# Tuning a nanobody against a GTP cyclohydrolase homolog

The starting design is a nanobody that sets its CDR2 and CDR3 loops against a mostly helical face of its target, a GTP cyclohydrolase 1 type 2 homolog from Bacillota. All structures and binding effects described here are computed, not measured.

Target: MKITSILNYLDTIAPLDKCVQQDNIGLIIKGKENIARVAVCLDLTKEAAEYSILSKADLLITHHPVIYEPLYKIESDELIAVISNSIGVICLHTNYDTARLNDVLAQKCFISNTQEIFYENGISLGRTGITEKMSFYDYINKVKTNLDIDKVKITGKIPNKVSKVAVCTGSSGSFADSIKSLDADVFITGELKYDVIKSIAFKGPVIVELGHYESEECFIDDIASLLNEEFPSLDVLKFKKRISSYI

Starting nanobody: EVQLQASGGGLVQAGGSLRLSCAASGSTSNIPSRAWYRQSPGKERELVAKSIGNYIDYADSVKGRFTISNDAAKNTVDLQMNSLKPEDTAVYYCNAVLEDFIPEEADFEYVWGQGTQVTVSS

The predicted pose of the binder on its target:
């Protein structure tokens, strides 16, 4: 399979021009032209690079940028590892958040009849909708089980019943003012900095933080499923490893 | 089954050199990754050097002093240790990743060899 065929398909499902400003996405590291094996992960970590090499992947697809700022020097072990083994890297970041990822998270959170929220650069980075009416604790336990999450962080006044739920993958601090005015019982996100939490606590929905990685991990299964369906001859591997744990 | 045997340890004065060797035997000749670890008394086992495809990863404490290399004629992965320090005193272990890999959540199967003692006197 040619790299250009894969990149063109990815552009159709998550257009590369539909992203926040200065988002470093698309083909970031040039590797092999012919792709038989693809690895999918959230981040190019040292372990993800090692996994890609050992599994003989030709291409790595990440959710987070592998180069955030322009580089004058290439000193990163991760970059050197993938480059030295001719492994290409494609990043699907906010283009994927808006095209698919927040819909996937909403589905995993049992939310239906979704509508777009939280616009940046003309694209939506969140979803709001409805769930079967149930107690807050029953709802959150159902979500935690479906996402395989042991603990979540809760901020705000816990509602008796939940039926309106909003989601935003990853860090949602830039939408603090919009969060305060949400018409929702619960807002589920990856993480918020303390200064943001202070400013919005008890002023809108109860806030549930899943963890940044945990809120976006569904990227891996979603993109792997799409690639397997479009390119049945590709061998698509998934690298899932949560960096943090709770005791 | 693949078996690993580490050899070449011993007693050496600070500033000296040793060459460790990790021989592989068993049902496979294609081992995509081999590594050297060490363990000092009362400490956890730590990475020393790892060979993965076309990439070699060294611990910061050994960079420029230690060199990992493959000897295809002997089917070994060697660790050349130069400019040895008393801090390098440890039991040195090698491991390998088996080619019979099931790709899920970095779920590689590792084989560990027996350790070889390196003692660096001041």
């Amino acid at each position: 399979m040619k790299i250009t065929s894969i990149l063109n398909y990815l552009d159709t499902i998550a257009p590369l021009d539909k992203c926040v400003q200065q988002d470093n996405i698309g083909l970031i590291i040039k590797g092999k032209e012919n792709i038989a094996r693809v690895a999918v992960c959230l981040d190019l970590t040292k372990e993800a690079a090692e996994y890609s090499i050992l599994s003989k992947a030709d291409l790595l697809i990440t959710h987070h940028p592998v180069i955030y700022e322009p580089l004058y020097k290439i000193e990163s072990d991760e970059l050197i590892a993938v480059i030295s083994n001719s492994i290409g890297v494609i990043c699907l970041h906010t283009n994927y958040d808006t095209a698919r990822l927040n819909d996937v998270l909403a589905q995993k959170c049992f939310i239906s009849n979704t509508q777009e929220i939280f616009y940046e650069n003309g694209i939506s980075l969140g979803r709001t909708g409805i769930t079967e009416k149930m107690s807050f604790y029953d709802y959150i336990n159902k979500v935690k089980t479906n996402l395989d999450i042991d603990k979540v962080k809760i901020t705000g006044k816990i509602p008796n019943k939940v039926s309106k739920v909003a989601v935003c993958t990853g860090s949602s601090g830039s939408f603090a003012d919009s969060i305060k005015s949400l018409d929702a019982d619960v807002f589920i996100t990856g993480e918020l900095k303390y200064d943001v939490i202070k400013s919005i606590a008890f002023k809108g929905p109860v806030i549930v933080e899943l963890g940044h990685y945990e809120s976006e991990e569904c990227f891996i299964d979603d993109i792997a499923s799409l690639l397997n369906e479009e390119f049945p001859s590709l061998d698509v591997l998934k690298f899932k490893k949560r960096i943090s744990s709770y005791i | 089954e693949v078996q690993l045997q580490a050899s070449g340890g011993g007693l050496v004065q600070a500033g000296g050199s040793l060459r460790l060797s990790c021989a592989a035997s068993g049902s496979t000749s294609n081992i995509p990754s081999r590594a050297w670890y060490r363990q000092s008394p009362g400490k956890e086992r730590e990475l020393v050097a790892k060979s993965i495809g076309n990439y070699i990863d060294y611990a910061d404490s050994v960079k420029g002093r230690f060199t990992i290399s493959n000897d295809a004629a002997k089917n070994t992965v060697d660790l050349q240790m130069n400019s040895l320090k008393p801090e390098d005193t440890a039991v040195y272990y090698c491991n390998a990743v088996l080619e019979d890999f099931i790709p899920e959540e970095a779920d590689f199967e590792y084989v560990w060899g027996q350790g070889t003692q390196v003692t660096v006197s001041s």

Numbering runs sequentially along each chain, not by an antibody scheme. In CDR2, K50 and D57 form salt bridges with target E50 and K46, although D57 also lies near the target's acidic E50 and D77. I52 rests on target E50, I53 and L54, N54 on target S84 and N85, and Y55 on target I80 and A81. In CDR3, F101 meets target S55, A106 meets target F239, and F108 covers target Y51 and L54.

Each trial alters the baseline, the best design so far.

## Trial 1: P32W, K50R, N54H and F108M

With P32W, K50R, N54H and F108M, the nanobody is a far poorer predicted binder. No reliable pose emerges. Three of the changes replace established interface residues and the fourth adds bulk to CDR1 beside target L54, so none can be singled out.

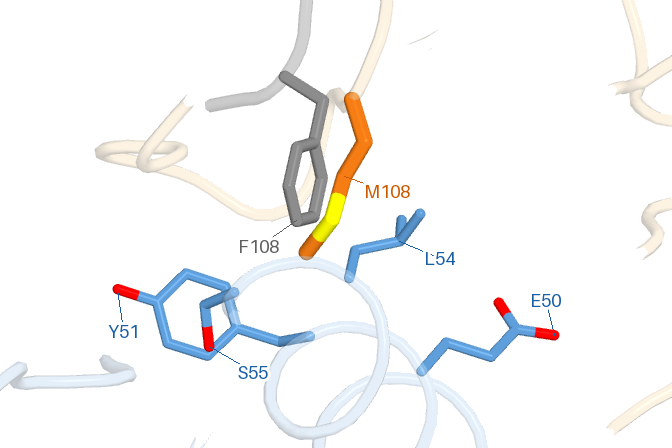
F108M near target E50, Y51, L54 and S55, with the old side chain gray, the new one orange and target residues blue. The close-ups each come from a single predicted structure, whose polar contacts are dashed; the discussion ignores those that don't recur across predictions.

## Trial 2: E104Y

E104Y gives a comparable predicted binder. The glutamate only brushes target K238, whereas the tyrosine lies against target L237 and hydrogen-bonds through its backbone to target Y51. These added contacts bring no clear gain, and the baseline stays.

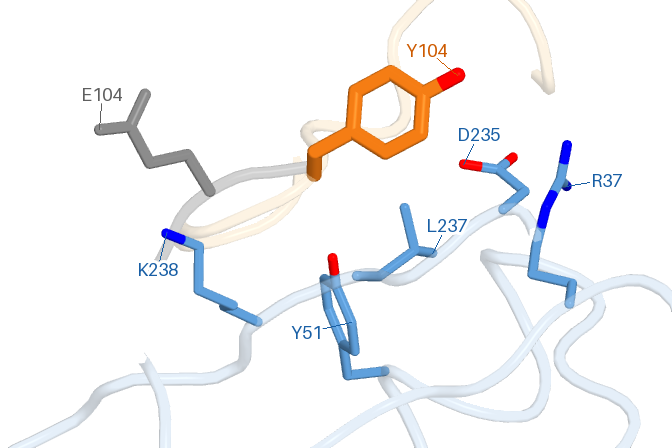
E104Y with target Y51, L237 and K238.

## Trial 3: P32V and E105N

P32V with E105N makes a better predicted binder, and both are kept. In CDR1, valine settles against target L54, which proline only grazed. In CDR3, asparagine trades a glancing contact with target K240 for one with target K238. The closer hydrophobic fit is a plausible cause, though the changes are not separated.

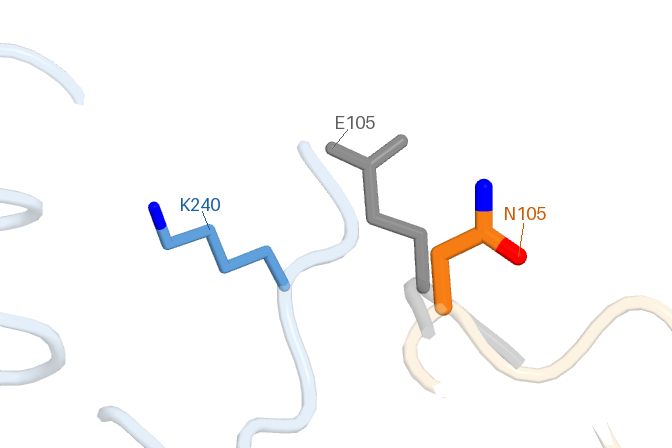
E105N beside target K240.

## Trial 4: G53M

G53M alone yields a much poorer predicted binder, with no dependable pose. This CDR2 glycine sits just off target I53 and N85. Methionine may not fit there, or the loop may need glycine's backbone freedom.

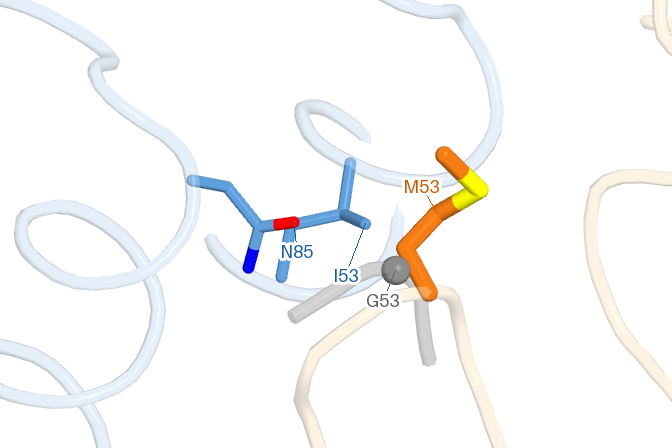
G53M beside target I53 and N85.

## Trial 5: Y55S and P103K

The Y55S and P103K variant is a poorer predicted binder. Serine hydrogen-bonds to target N85 but gives up the ring's packing on target D77, I80 and A81. Position 103 makes no lasting contact either way, so the lost aromatic surface is the likelier cause.

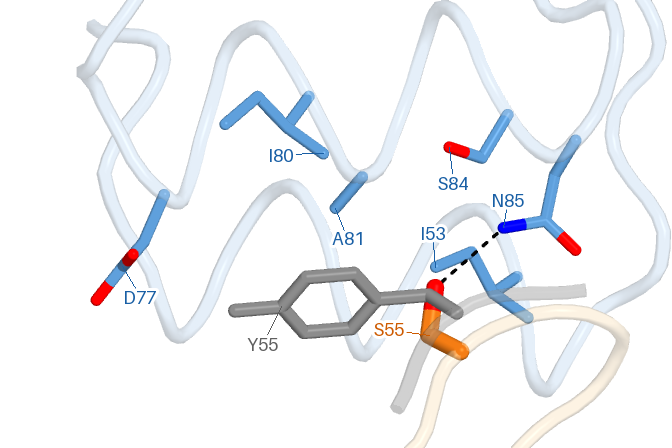
Y55S with target D77, I80, A81 and N85.

## Trial 6: S33G, G53A, A106S and F108L

Together, S33G, G53A, A106S and F108L make a far poorer predicted binder. Leucine still covers target Y51 and L54, serine gains contacts with target F239 and the K240 backbone, and positions 33 and 53 remain marginal. The nanobody's N54 slips off target S84, but the contacts hardly explain so large a drop.

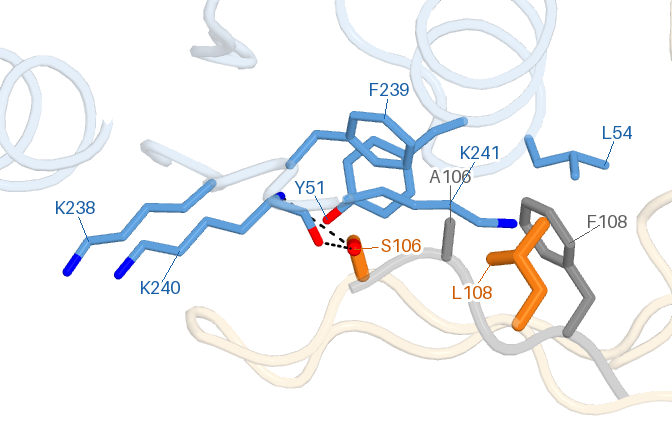
A106S and F108L with target Y51, L54, F239 and K240.

## Trial 7: Y55Q and E104M

A much poorer predicted binder results from Y55Q and E104M, and its pose is uncertain. Losing the ring over target I80 and A81 again accompanies a decline, although the methionine in CDR3 may contribute.

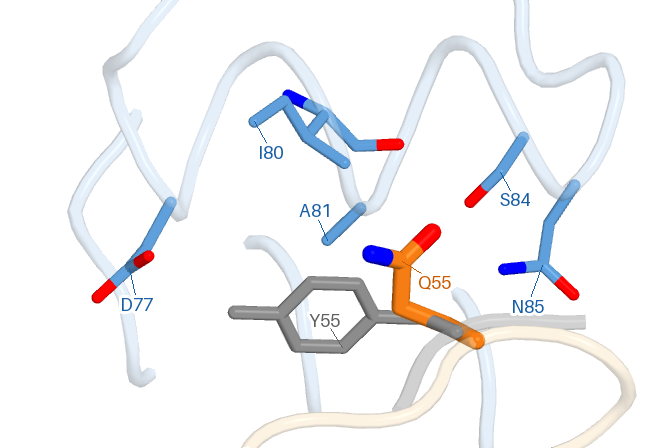
Y55Q, laid onto the earlier design's pose, near target D77, I80 and A81.

## Trial 8: E104N

E104N produces a better predicted binder and joins the baseline. Where glutamate skimmed target L237 and K238, asparagine hydrogen-bonds to the backbone of target V236, and its own backbone bonds to target D235. A short, neutral amide seems to suit this strand better than the acid or the tyrosine tried earlier.

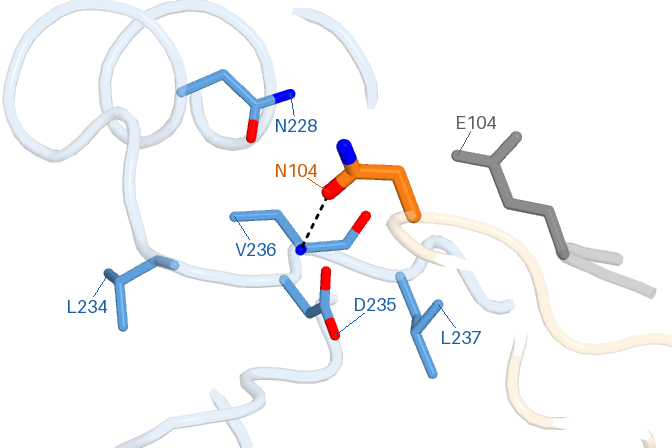
E104N, with the old binder laid onto the new pose, beside target D235, V236 and L237.

## Trial 9: I52L and V97I

With I52L and V97I the design is a better predicted binder, and both carry forward. Leucine keeps the packing on target E50, I53 and L54 and adds a backbone hydrogen bond to target N85. Isoleucine, one carbon larger than valine, closes onto target L54. The nanobody's Y55 also bonds to target D77, and its D57 is no longer close to target E50. Either change could be responsible.

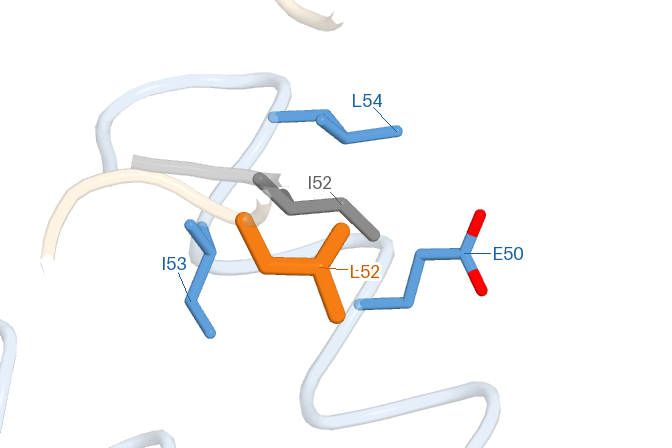
I52L with target E50, I53 and L54.

## Trial 10: S33G

S33G leaves an essentially unchanged predicted binder and is not adopted here. Both residues merely graze target L54. The new hydrogen bonds from the nanobody's L52 and Y55 disappear without evident cost, suggesting that they matter little.

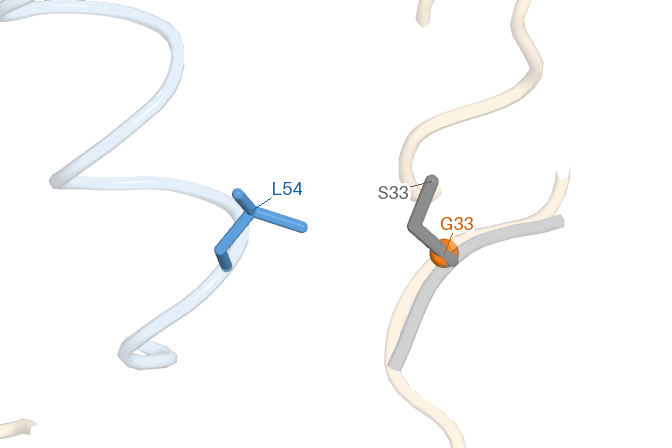
S33G beside target L54.

## Trial 11: N54Y and F108V

The pair N54Y and F108V gives a far poorer predicted binder. Tyrosine packs against target S84 and N85 but loses the hydrogen bond to the S84 backbone. Valine, apparently too short, abandons target Y51, L54 and S55. The pose shifts: the nanobody's I102 moves onto target L54, while its V32 and N104 lose their holds.

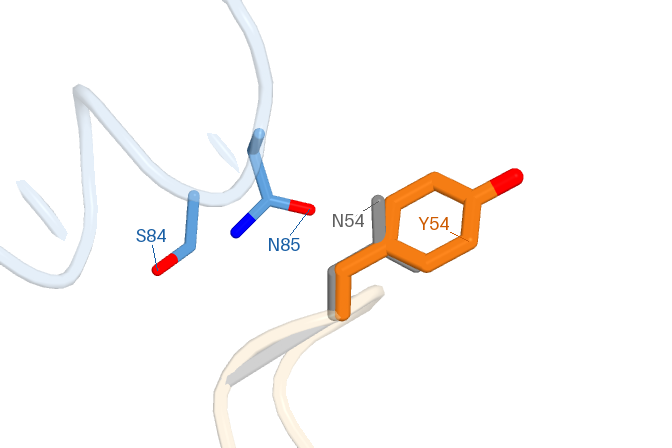
N54Y with target S84 and N85.

## Trial 12: L52G and I102T

L52G combined with I102T is a much poorer predicted binder, lacking a credible pose. Glycine removes the side chain that covered target E50, I53 and L54, a likely cost. Position 102 had bonded through its backbone to target R37, and its share of the loss is unknown.

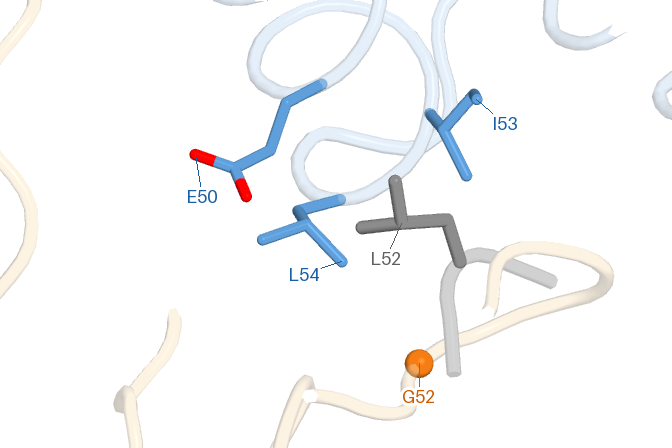
L52G with target E50, I53 and L54.

## Trial 13: S33G, E99L, D100E and F101L

The changes S33G, E99L, D100E and F101L make a better predicted binder, and all enter the baseline. L99 packs on target S55, where glutamate had only faint contacts nearby. L101 keeps phenylalanine's contact with target R37 and adds target L237, while the nanobody's N104 gains packing and a backbone-to-backbone hydrogen bond with target K238. Since S33G alone was neutral and position 100 makes no stable contact, the leucines are the likeliest contributors.

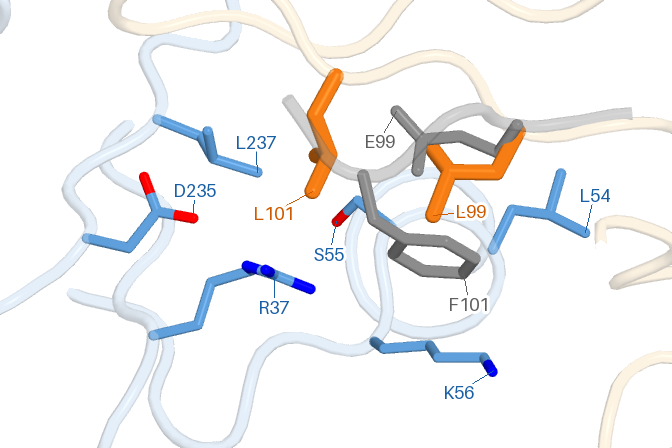
E99L and F101L with target R37, S55 and L237.

## Trial 14: V32S and A106M

V32S and A106M leave a far poorer predicted binder. Serine still meets target L54 and bonds to its backbone. Methionine gives up alanine's packing and backbone bond with target Y51 and reaches target R37, S55 and L237. It may crowd out the nanobody's L101, which loses its contacts there, and N104 also drops its bond to target V236.

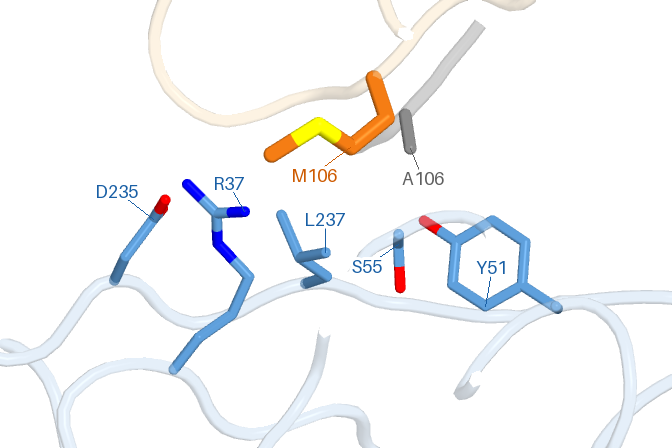
A106M with target R37, Y51, S55 and L237.

## Trial 15: I56L and Y110E

I56L with Y110E is neither a better nor a poorer predicted binder. Neither position holds a contact with the target before or after, and the baseline stands.

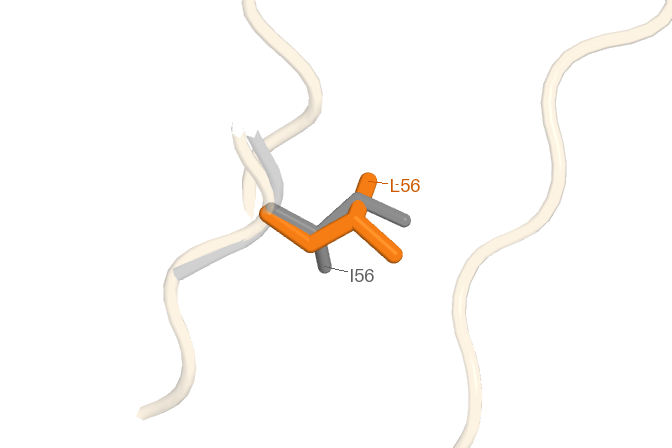
I56L, with no target residue close enough to be drawn.

## Trial 16: K50R and F108W

Introducing K50R and F108W gives a poorer predicted binder. Arginine preserves the salt bridge to target E50. Tryptophan still covers target Y51, L54 and S55 and adds a bond to the L54 backbone. The contacts do not account for the decline.

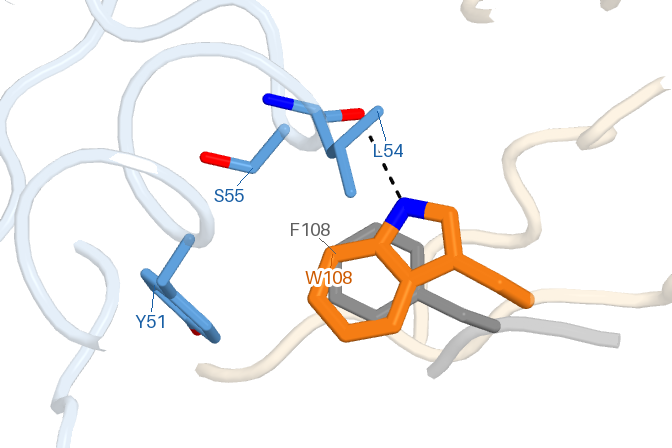
F108W with target Y51, L54 and S55.

## Trial 17: V32P, L52M, N104K and N105V

The variant with V32P, L52M, N104K and N105V is a poorer predicted binder. Proline and methionine both pack on target L54. Lysine exchanges the bonds to target V236 and K238 for bonds to target N228 and D235. Valine cannot make the hydrogen bond that N105 now forms with target Y51, and the nanobody's A106 loses its bond to that tyrosine too. The disrupted polar network probably explains the loss.

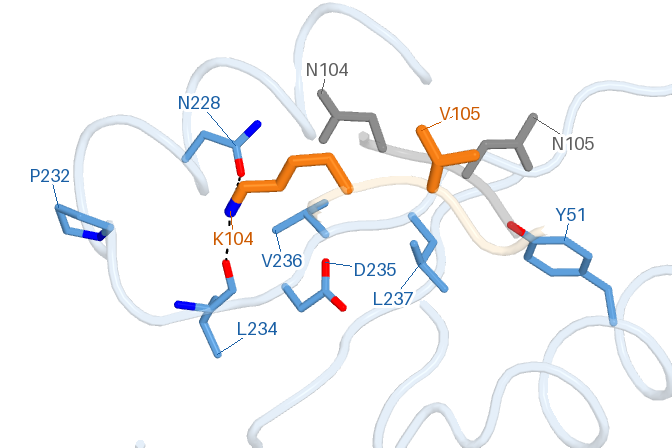
N104K and N105V with target Y51, N228, D235 and V236.

## The final design

The design from trial 13 is the best overall, a far better predicted binder than the start, with a confidently modelled interface. It carries P32V, S33G, I52L, V97I, E99L, D100E, F101L, E104N and E105N.

Final nanobody: EVQLQASGGGLVQAGGSLRLSCAASGSTSNIVGRAWYRQSPGKERELVAKSLGNYIDYADSVKGRFTISNDAAKNTVDLQMNSLKPEDTAVYYCNAILLELIPNNADFEYVWGQGTQVTVSS

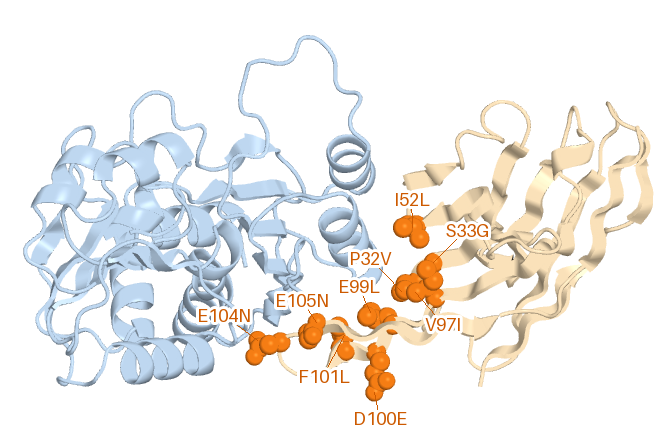
The final complex, with the target pale blue, the binder pale orange and side chains that differ from the start as orange spheres.

## What this target wants

The predictions favor hydrophobic cover for the target helix bearing Y51, L54 and S55, supplied by the nanobody's V32, I97, L99 and F108. Every variant replacing F108 is a poorer predicted binder, though none tests that change alone.

In CDR2, they favor glycine at 53, an aliphatic side chain at 52, an amide at 54 facing target S84, and a ring at 55 over target I80 and A81. The nanobody's K50 and D57 retain salt bridges to target E50 and K46.

In CDR3, they favor asparagine at 104 to hydrogen-bond with the target strand at V236 and K238, with L101 against target R37 and L237. A polar N105 and a small A106 hold target Y51.

The changes to avoid are bulk at nanobody position 53, probably also at 106, and trimming at 52, 55 or 108. A new contact alone does not make a better predicted binder, particularly when it displaces an existing one.